# Side-chain changes in a nanobody against a probable nicotinate-nucleotide adenylyltransferase

The target is a probable nicotinate-nucleotide adenylyltransferase from Prevotellaceae, or possibly one domain of it.

Target sequence: MKPSSTPPQTHHIGIFGGSFNPVHLGHIALAKQLLEQTYLEEIWFVVSPLNPFKKEACDLLDNEKRLELTRLSLENEPGLIVSDFEFHLPKPSYTYRTLCELSATYPDKDFTLIMGADNWLSFAHWDHHEDILCRYPIMVYPRPHHIVDPATLPPHVTLTNTPLYPFNSTDIRHCIRQGMPIRSMVKPEIEAKVVDYYRQLFQQQGQ

Starting nanobody, numbered sequentially: QVQLVESGGGLVQPGRSLRLSCAASGYDIELAYLAWYRQAPGKQRELVASIVLGGRTKYADSVKGRFTISRDNGKNTVYLQMNSLKPEDTAVYYCNVKRGKYWGQGTQVTVSS

This is the structural model for those sequences.
């Protein structure tokens, strides 16, 4: 039941899914550029839950800690919102399921999928990728070594004009393993927690 | 510096058509929220039409079926085709790029016999 007599408003929301392991300044700078350059009013950082069936996830920080670090990083960033929406979906979860459930839960919102060029180049292998293309606009941001020719893009898919950001979560985790500083790679508000959480994780796994 | 220049307004008789143009510089419109607003004397500025990526448009109920918003990314220009004009369409029409942020100076449209 919808008790409101107010006309519904359409809000354009970008869905930026990822492990955020951890979130870094590149993620935030990219999202801020997208808010400035596009019709998006908000960007939701939808944190992906740990998939217990993947062995490659041995250095993946716990779901609640990744959510916390992301929330703290976005605390003073207007229009950038952290979301645990995928935590509450049946596993395994895939992007099309997430988008369908978001649309059902928020019928007054217009969702746009945000993905990197690396993901776009493998997009044809995604579950229900044709249904995603049919229903959702896609913004593809550039990534090093992953060239997307704009002339090849379907009508509702666009390559953004955003800079290449020299940050990645793998480099951050590597720095922590080596005892190297990460001060310029993450928000100052989360730096100490990132170091502590990943040190604990690595000690537990490397005993 | 973002600049928006509207053109195409004027005095027309009821039932006639006008095409408004808004040329943008300093901002790429391809992925932007693009809109036309209008403000009649003594009234608040109101949304007339908007367009976003993929040709997704919205129109005020009072103009549906008569007005069409469009864009030409190559010319970095947004348009408003206004057909079957009525006296109540009389207003200053404003181009808006980036929902509420960048505005043109407006172009007067007067529909009168």
């Amino acid at each position: 039941m919808k008790p409101s007599s107010t006309p519904p408003q359409t809000h354009h929301i970008g869905i930026f899914g990822g492990s955020f392991n951890p979130v870094h300044l590149g993620h935030i700078a990219l999202a801020k550029q997208l808010l400035e350059q596009t019709y998006l009013e908000e960007i939701w950082f939808v944190v992906s839950p740990l998939n217990p069936f993947k062995k490659e996830a041995c250095d993946l920080l716990d779901n609640e800690k990744r959510l916390e670090l992301t929330r703290l990083s976005l605390e003073n960033e207007p229009g950038l919102i952290v979301s645990d929406f995928e935590f509450h979906l049946p596993k395994p979860s895939y992007t099309y399921r997430t988008l369908c459930e978001l649309s059902a839960t928020y019928p007054d919102k217009d969702f746009t999928l945000i993905m990197g060029a690396d993901n776009w180049l493998s997009f044809a292998h995604w579950d229900h990728h044709e249904d995603i293309l049919c229903r959702y606009p896609i913004m593809v941001y550039p990534r090093p070594h992953h060239i997307v020719d704009p002339a090849t893009l379907p009508p509702h898919v666009t390559l953004t004009n955003t800079p290449l950001y020299p940050f990645n979560s793998t480099d951050i985790r590597h720095c922590i393993r080596q005892g190297m500083p990460i001060r310029s790679m993450v928000k100052p508000e989360i730096e100490a927690k990132v170091v502590d959480y990943y040190r604990q994780l690595f000690q537990q796994q490397g005993q | 510096q973002v600049q928006l220049v509207e053109s195409g307004g004027g005095l027309v008789q009821p039932g006639r058509s006008l095409r408004l143009s808004c040329a943008a510089s300093g901002y790429d419109i391809e992925l932007a929220y693009l809109a036309w607003y209008r403000q009649a004397p003594g009234k608040q500025r109101e949304l007339v039409a908007s367009i976003v990526l993929g040709g997704r448009t919205k129109y005020a109920d009072s103009v549906k079926g008569r007005f069409t918003i469009s864009r030409d990314n190559g010319k970095n220009t947004v348009y408003l085709q206004m057909n079957s004009l009525k006296p109540e369409d009389t207003a200053v029409y404003y181009c808006n790029v980036k929902r509420g942020k960048y505005w043109g100076q407006g172009t007067q449209v007067t529909v009168s016999s």

Every structure and binding outcome here comes from prediction rather than measurement.

## Gly54 to Arg, Arg56 to Glu and Lys98 to Arg

The starting nanobody is the first incumbent, the best design so far, on which changes are made until another displaces it. Its Gly54 grazes target His156. Arg56 forms a salt bridge with target Asp110, hydrogen-bonds to Tyr39 and rests against Pro137. Lys98 hydrogen-bonds to the target's Leu35 backbone and touches Glu36.

The predicted result is a large loss of binding, with no reliable pose. Glutamate may repel target Asp110, although the three changes cannot be separated.

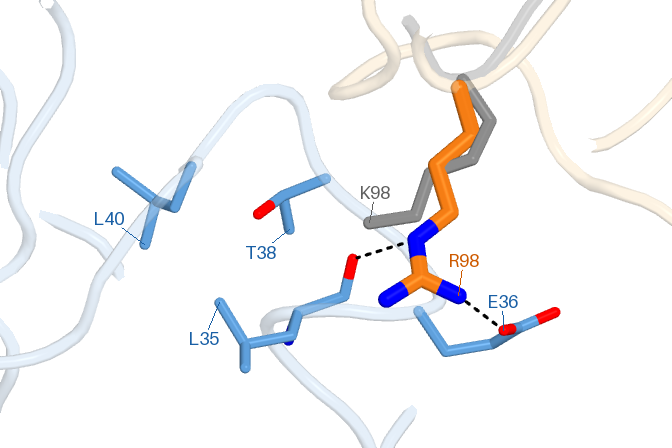
Lys98 to Arg near target Leu35, Glu36, Thr38 and Leu40, with the old side chain gray, the new one orange and target residues blue. Throughout, dashed lines are the polar contacts of just the one model drawn; the text follows the consensus of the predictions, so the two can differ.

## Ala32 to Gly

Ala32, in CDR1, only brushes target Gln37, Thr38 and Tyr39. Removing its methyl group is predicted to be strongly unfavorable, and the binder's placement becomes uncertain. Such faint contacts do not explain the loss; glycine may loosen the loop.

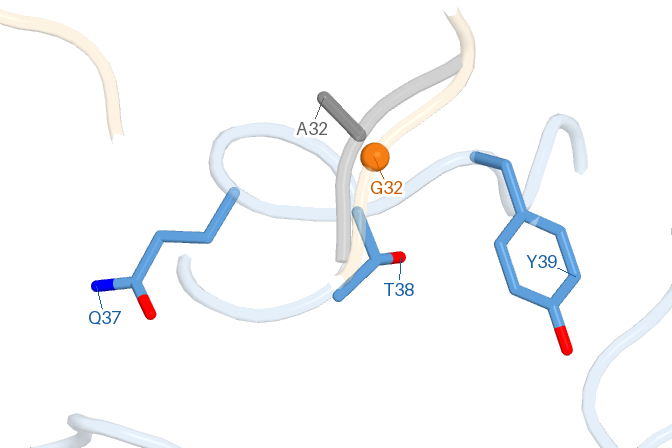
Ala32 to Gly, overlaid on the earlier pose, with target Gln37, Thr38 and Tyr39.

## Tyr102 to His

Tyr102, in CDR3, hydrogen-bonds to target Glu36. The computed verdict on histidine is severely detrimental, and no dependable complex emerges. Histidine can also donate a hydrogen bond, but it may be too short to reach the carboxylate.

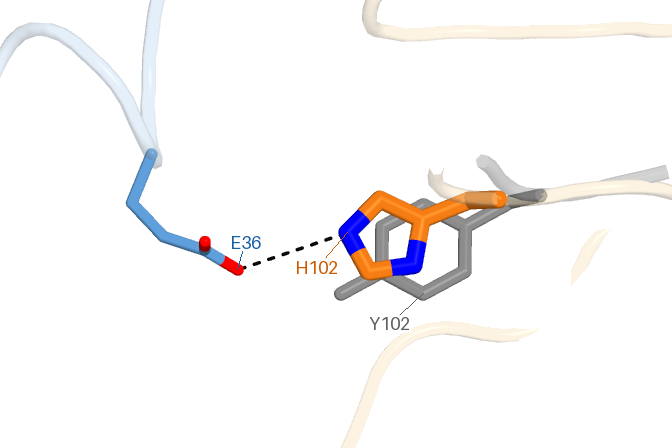
Tyr102 to His beside target Glu36.

## Tyr33 to Asn, Leu53 to Pro and Tyr102 to Ala

Tyr33 and Leu53 both lie against target Tyr39, and Leu53 also meets Thr158. Tyr102 bonds to target Glu36. The changes are expected to leave the nanobody binding far less tightly, without a settled orientation. They plausibly strip both the cover around Tyr39 and a polar anchor.

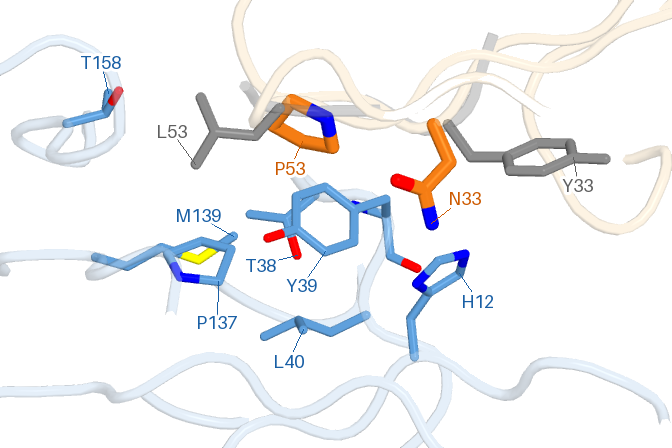
Leu53 to Pro and Tyr33 to Asn, overlaid on the earlier pose, near target Tyr39 and Thr158.

## Leu31 to Arg, Arg56 to Asp and Lys58 to Thr

Leu31 nestles against target Thr38, Thr158 and Thr160, and its backbone hydrogen-bonds to that of Tyr39. Arg56 pairs with target Asp110, and Lys58 bonds to target Thr10.

Predicted binding falls far below the incumbent's, and the pose is unresolved. Burying a charge at position 31 or bringing an acid near target Asp110 could each be costly.

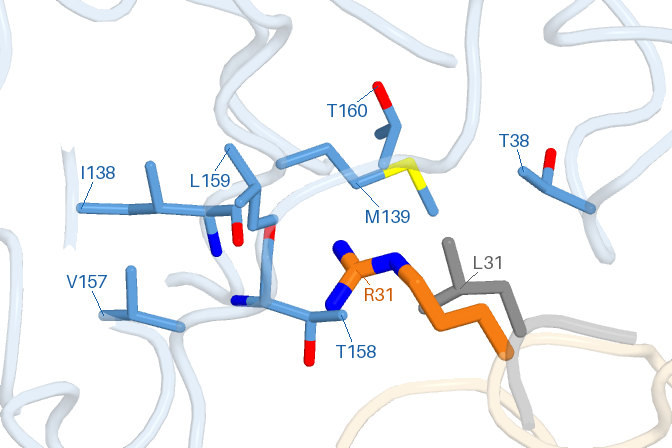
Leu31 to Arg, overlaid on the earlier pose, near target Thr38, Met139, Thr158 and Thr160.

## Tyr27 to Trp and Tyr33 to Glu

Tyr27 hydrogen-bonds to the backbone of target Glu36 and leans on Gln37, while Tyr33 contacts target Tyr39. The pair is modelled as highly unfavorable, with no trustworthy docking. Tryptophan lacks tyrosine's hydroxyl and glutamate lacks its ring; either omission might matter.

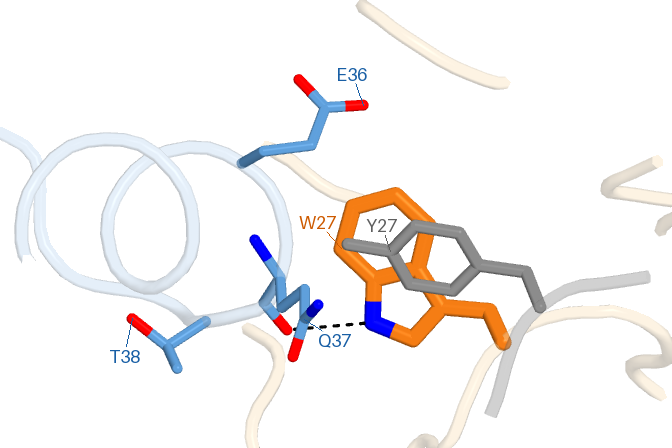
Tyr27 to Trp beside target Glu36, Gln37 and Thr38.

## Gly54 to Tyr

Gly54, in CDR2, makes only glancing contact with target His156. The computed verdict on tyrosine is beneficial, and this design becomes the incumbent.

Tyr54 lies against target Tyr39, Pro137 and His156 and hydrogen-bonds to Thr158. The pose shifts, costing Val52 its contact with target His12, Leu53 its packing against Tyr39, and Arg56 its bond to Tyr39. Covering a previously underused patch apparently outweighs these losses.

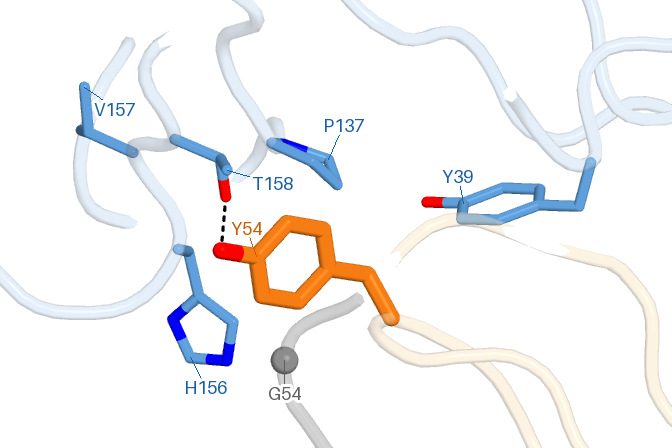
Gly54 to Tyr among target Tyr39, Pro137, His156 and Thr158.

## Tyr54 to His and Tyr102 to Ala

Tyr54 covers the patch around target Pro137, and Tyr102 bonds to target Glu36. Replacing both is expected to weaken binding greatly, and no clear pose remains. Alanine cannot bond to the carboxylate, which fits the earlier result for His102, although His54 may contribute.

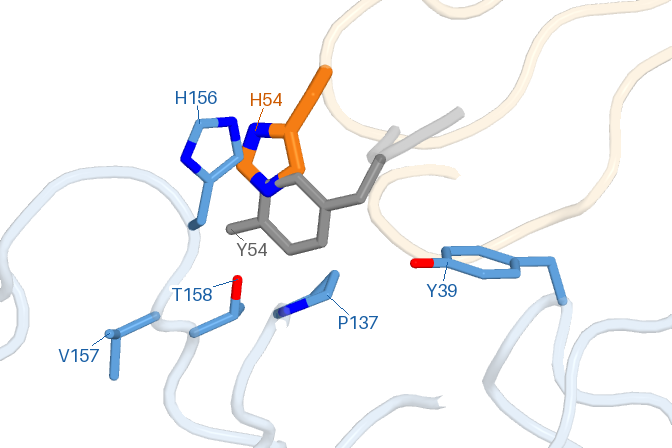
Tyr54 to His, overlaid on the earlier pose, with target Tyr39, Pro137, His156 and Thr158.

## Leu31 to Gln

Leu31 now sits against target Thr38 and Thr158, keeping its backbone bond to Tyr39. With glutamine, the prediction is a loss relative to the incumbent.

Gln31 retains the Thr38 contact and backbone bond, but trades target Thr158 for a hydrogen bond to the Leu159 backbone. In the shifted pose, Leu53 meets target Thr158 and Lys98 bonds to the backbone of target Thr38 and Leu40, while Tyr54 loses its bond to Thr158. The new polar contacts seem not to repay the loss of leucine's nonpolar fit.

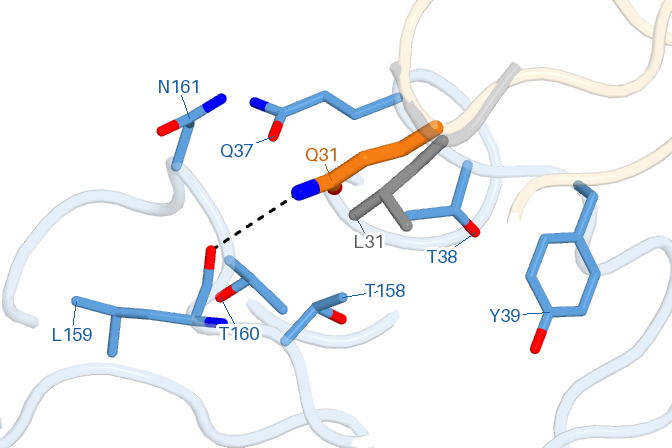
Leu31 to Gln near target Thr38, Tyr39, Thr158 and Leu159.

## Tyr27 to Glu, Leu53 to Tyr and Lys101 to Arg

Tyr27 engages target Glu36 and Gln37, Leu53 skims target Tyr39 and Thr158, and Lys101 forms a salt bridge with target Glu36. The combination is predicted to be very unfavorable and yields no credible complex. Glu27 would bring like charge near target Glu36, and Tyr53 may crowd its neighbors.

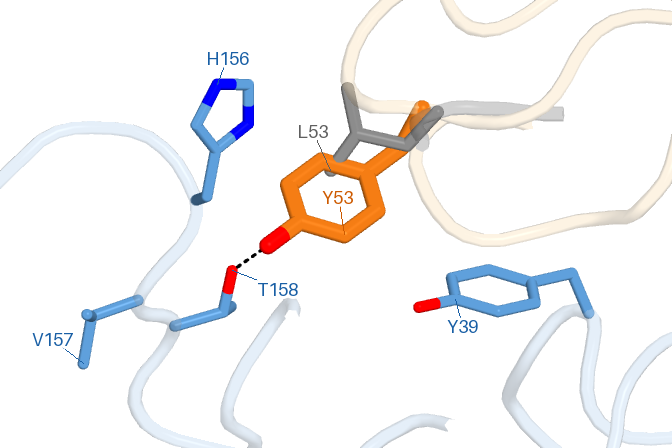
Leu53 to Tyr near target Tyr39, His156 and Thr158.

## Ala32 to Ser

Ala32 still lies at the fringe of target Gln37, Thr38 and Tyr39. The computed verdict on adding a hydroxyl is sharply detrimental, with the pose left in doubt. As with glycine, the contacts offer little explanation; alanine may help shape CDR1.

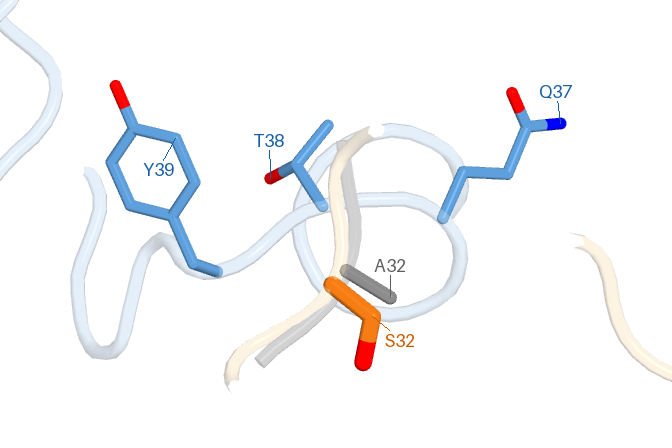
Ala32 to Ser beside target Gln37, Thr38 and Tyr39.

## Val52 to Ala, Leu53 to Phe and Tyr102 to Arg

Val52 presses on target Tyr39, Leu53 lightly touches it, and Tyr102 bonds to target Glu36. This design is expected to bind much less tightly and finds no firm placement. Arginine could in principle pair with Glu36, but that possibility does not rescue a design whose packing around Tyr39 is also altered.

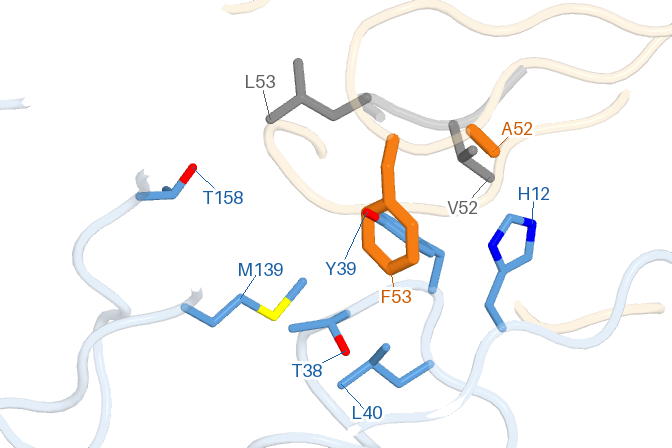
Leu53 to Phe and Val52 to Ala, overlaid on the earlier pose, near target His12, Tyr39 and Thr158.

## Tyr27 to His, Ala32 to Pro and Leu53 to Phe

Tyr27 bonds to the target's Glu36 backbone, while Ala32 and Leu53 sit at the edge of target Tyr39. The modelled result is a steep loss of binding, without a convincing pose. Proline may distort the backbone next to Leu31, though the other changes could share responsibility.

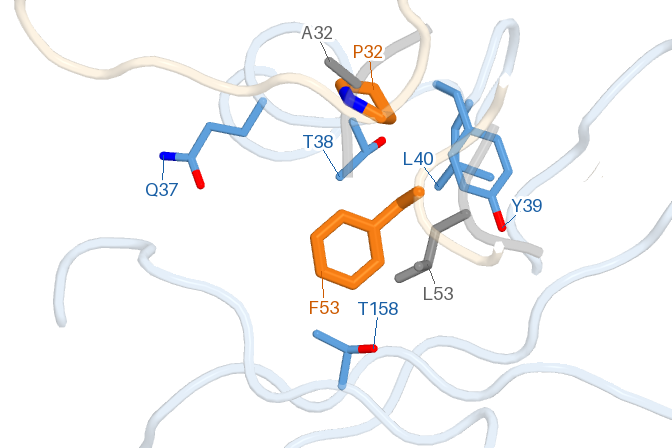
Ala32 to Pro and Leu53 to Phe, overlaid on the earlier pose, near target Gln37, Tyr39 and Thr158.

## Leu31 to Ile

Leu31 fits between target Thr38 and Thr158. Its isomer is predicted to be strongly unfavorable, and the complex is no longer well defined. Isoleucine branches closer to the main chain and may disturb the backbone bond to target Tyr39, which glutamine preserves. Hydrophobicity alone appears insufficient.

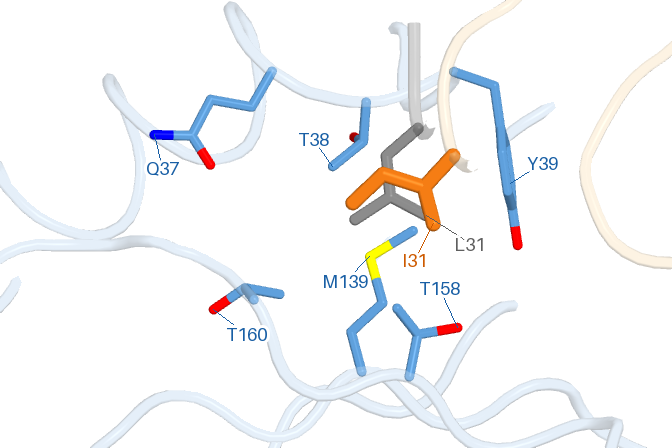
Leu31 to Ile near target Thr38, Tyr39 and Thr158.

## Asp28 to Ile, Ala32 to Gly and Arg99 to Glu

Asp28 has no persistent target contact, Ala32 has only faint ones, and Arg99 forms a salt bridge with target Glu41. The computed verdict is detrimental.

The pose shifts. Ile28 touches target Gln37, Thr160 and Asn161 and makes a backbone bond with Gln37, while Gly32 grazes Tyr39. Leu31 gains contacts with target Tyr39 and Met139, but Tyr27 loses its bond to Glu36 and Val52 leaves Tyr39. Glu99 touches target Pro8 and sits close to Glu41, where repulsion may help offset the new packing. Gly32 can evidently support a pose in this company.

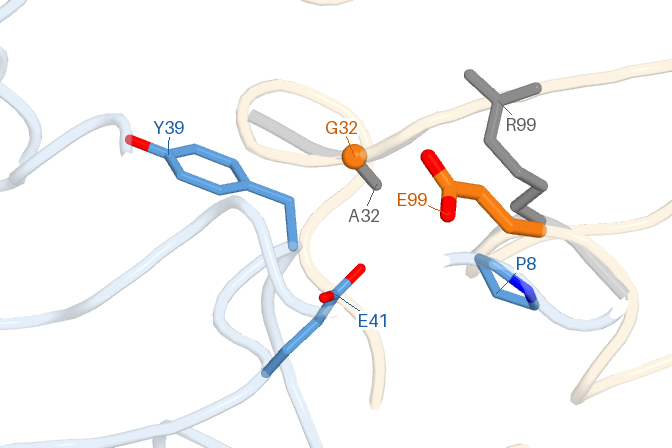
Arg99 to Glu and Ala32 to Gly, with the old binder overlaid on the new pose, near target Pro8, Tyr39 and Glu41.

## Ala32 to Val, Leu53 to Phe and Arg99 to Glu

Ala32 and Leu53 border target Tyr39, and Arg99 pairs with target Glu41. These changes are expected to leave binding far weaker, with no reliable arrangement. Extra bulk beside Tyr39 and like charge beside Glu41 are both plausible causes.

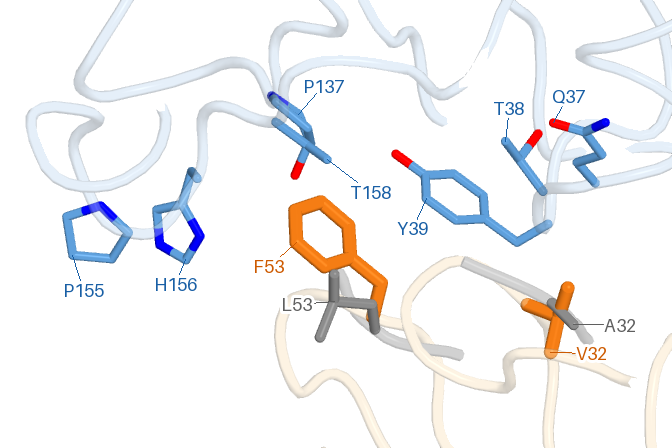
Leu53 to Phe and Ala32 to Val near target Gln37, Tyr39, Pro137 and Thr158.

## Val52 to Ile, Arg99 to Gln and Lys101 to Arg

Val52 contacts target Tyr39, while Arg99 and Lys101 form salt bridges with target Glu41 and Glu36, respectively. The predicted result is a large gain in binding, and the design becomes the incumbent.

Ile52 keeps the Tyr39 contact and Arg101 the Glu36 bridge. Gln99 still lies against target Glu41 but now hydrogen-bonds to the Tyr39 backbone. Elsewhere, Leu53 regains its packing with target Tyr39, Tyr54 bonds to the His156 backbone, and Arg56 bridges to Asp110, while Lys98 loses contact with Glu36. A snugger fit around Tyr39 may explain the gain, but no single change can be credited.

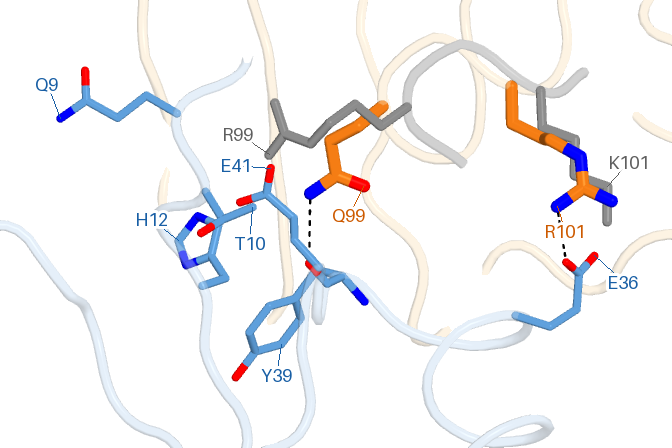
Arg99 to Gln and Lys101 to Arg near target Glu36, Tyr39 and Glu41.

## Tyr54 to Lys and Arg101 to Lys

Tyr54 rests on target Pro137 and His156, bonding to the His156 backbone and to Thr158. Arg101 pairs with target Glu36. The two changes are predicted to be favorable, and both are carried forward.

Lys101 maintains the salt bridge, while Lys54 makes no lasting target contact. As the pose shifts, Leu53 and Arg56 settle against target Pro137, Tyr27 gains contact with Gln37, and Arg56 loses its bridge to Asp110. Neighbors seem to take over the patch that tyrosine covered, although the contacts do not fully explain the gain.

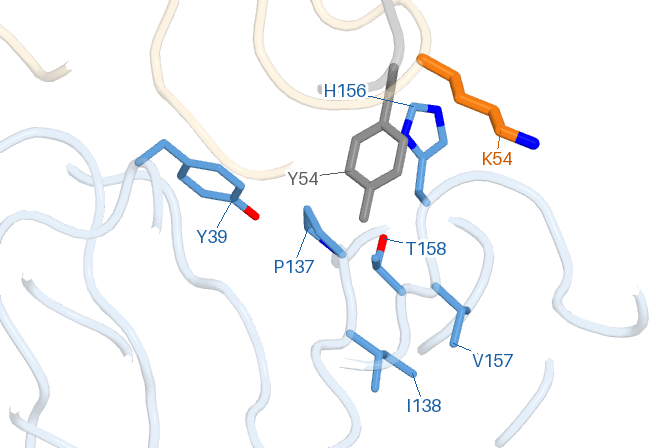
Tyr54 to Lys near target Tyr39, Pro137, His156 and Thr158.

## What the target wants from a binder

This last design is the best overall, with a confidently modelled interface and predicted binding far better than at the start. It carries Val52 to Ile, Gly54 to Lys and Arg99 to Gln.

Final sequence: QVQLVESGGGLVQPGRSLRLSCAASGYDIELAYLAWYRQAPGKQRELVASIILKGRTKYADSVKGRFTISRDNGKNTVYLQMNSLKPEDTAVYYCNVKQGKYWGQGTQVTVSS

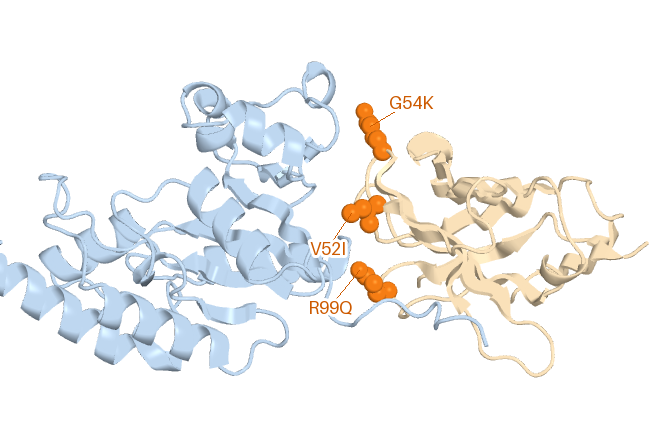
The final complex, with the target pale blue, the binder pale orange and side chains that differ from the start as orange spheres.

The predictions favor enclosing target Tyr39. The binder's Tyr33, Ile52 and Leu53 supply aromatic and aliphatic cover, while Leu31 and Gln99 hydrogen-bond to its backbone. Position 31 prefers leucine to glutamine or isoleucine, and position 32 prefers alanine to glycine or serine.

Around target Glu36, they favor hydrogen-bond donors and positive charge: Tyr27 for its backbone, and Tyr102 and lysine or arginine at 101 for its side chain. Nearby, Lys98 bonds to the backbone of target Leu35, Thr38 and Leu40.

Target Pro137 and His156 appear to reward cover, whether from Tyr54 or from Leu53 and Arg56. In the final model, Lys58 pairs with target Asp110 and framework Leu47 touches target Pro7.

The predictions discourage replacing Tyr102. They also weigh against acids at binder positions 27, 33, 56 and 99 and aromatic rings at 53, though these appear only alongside other changes.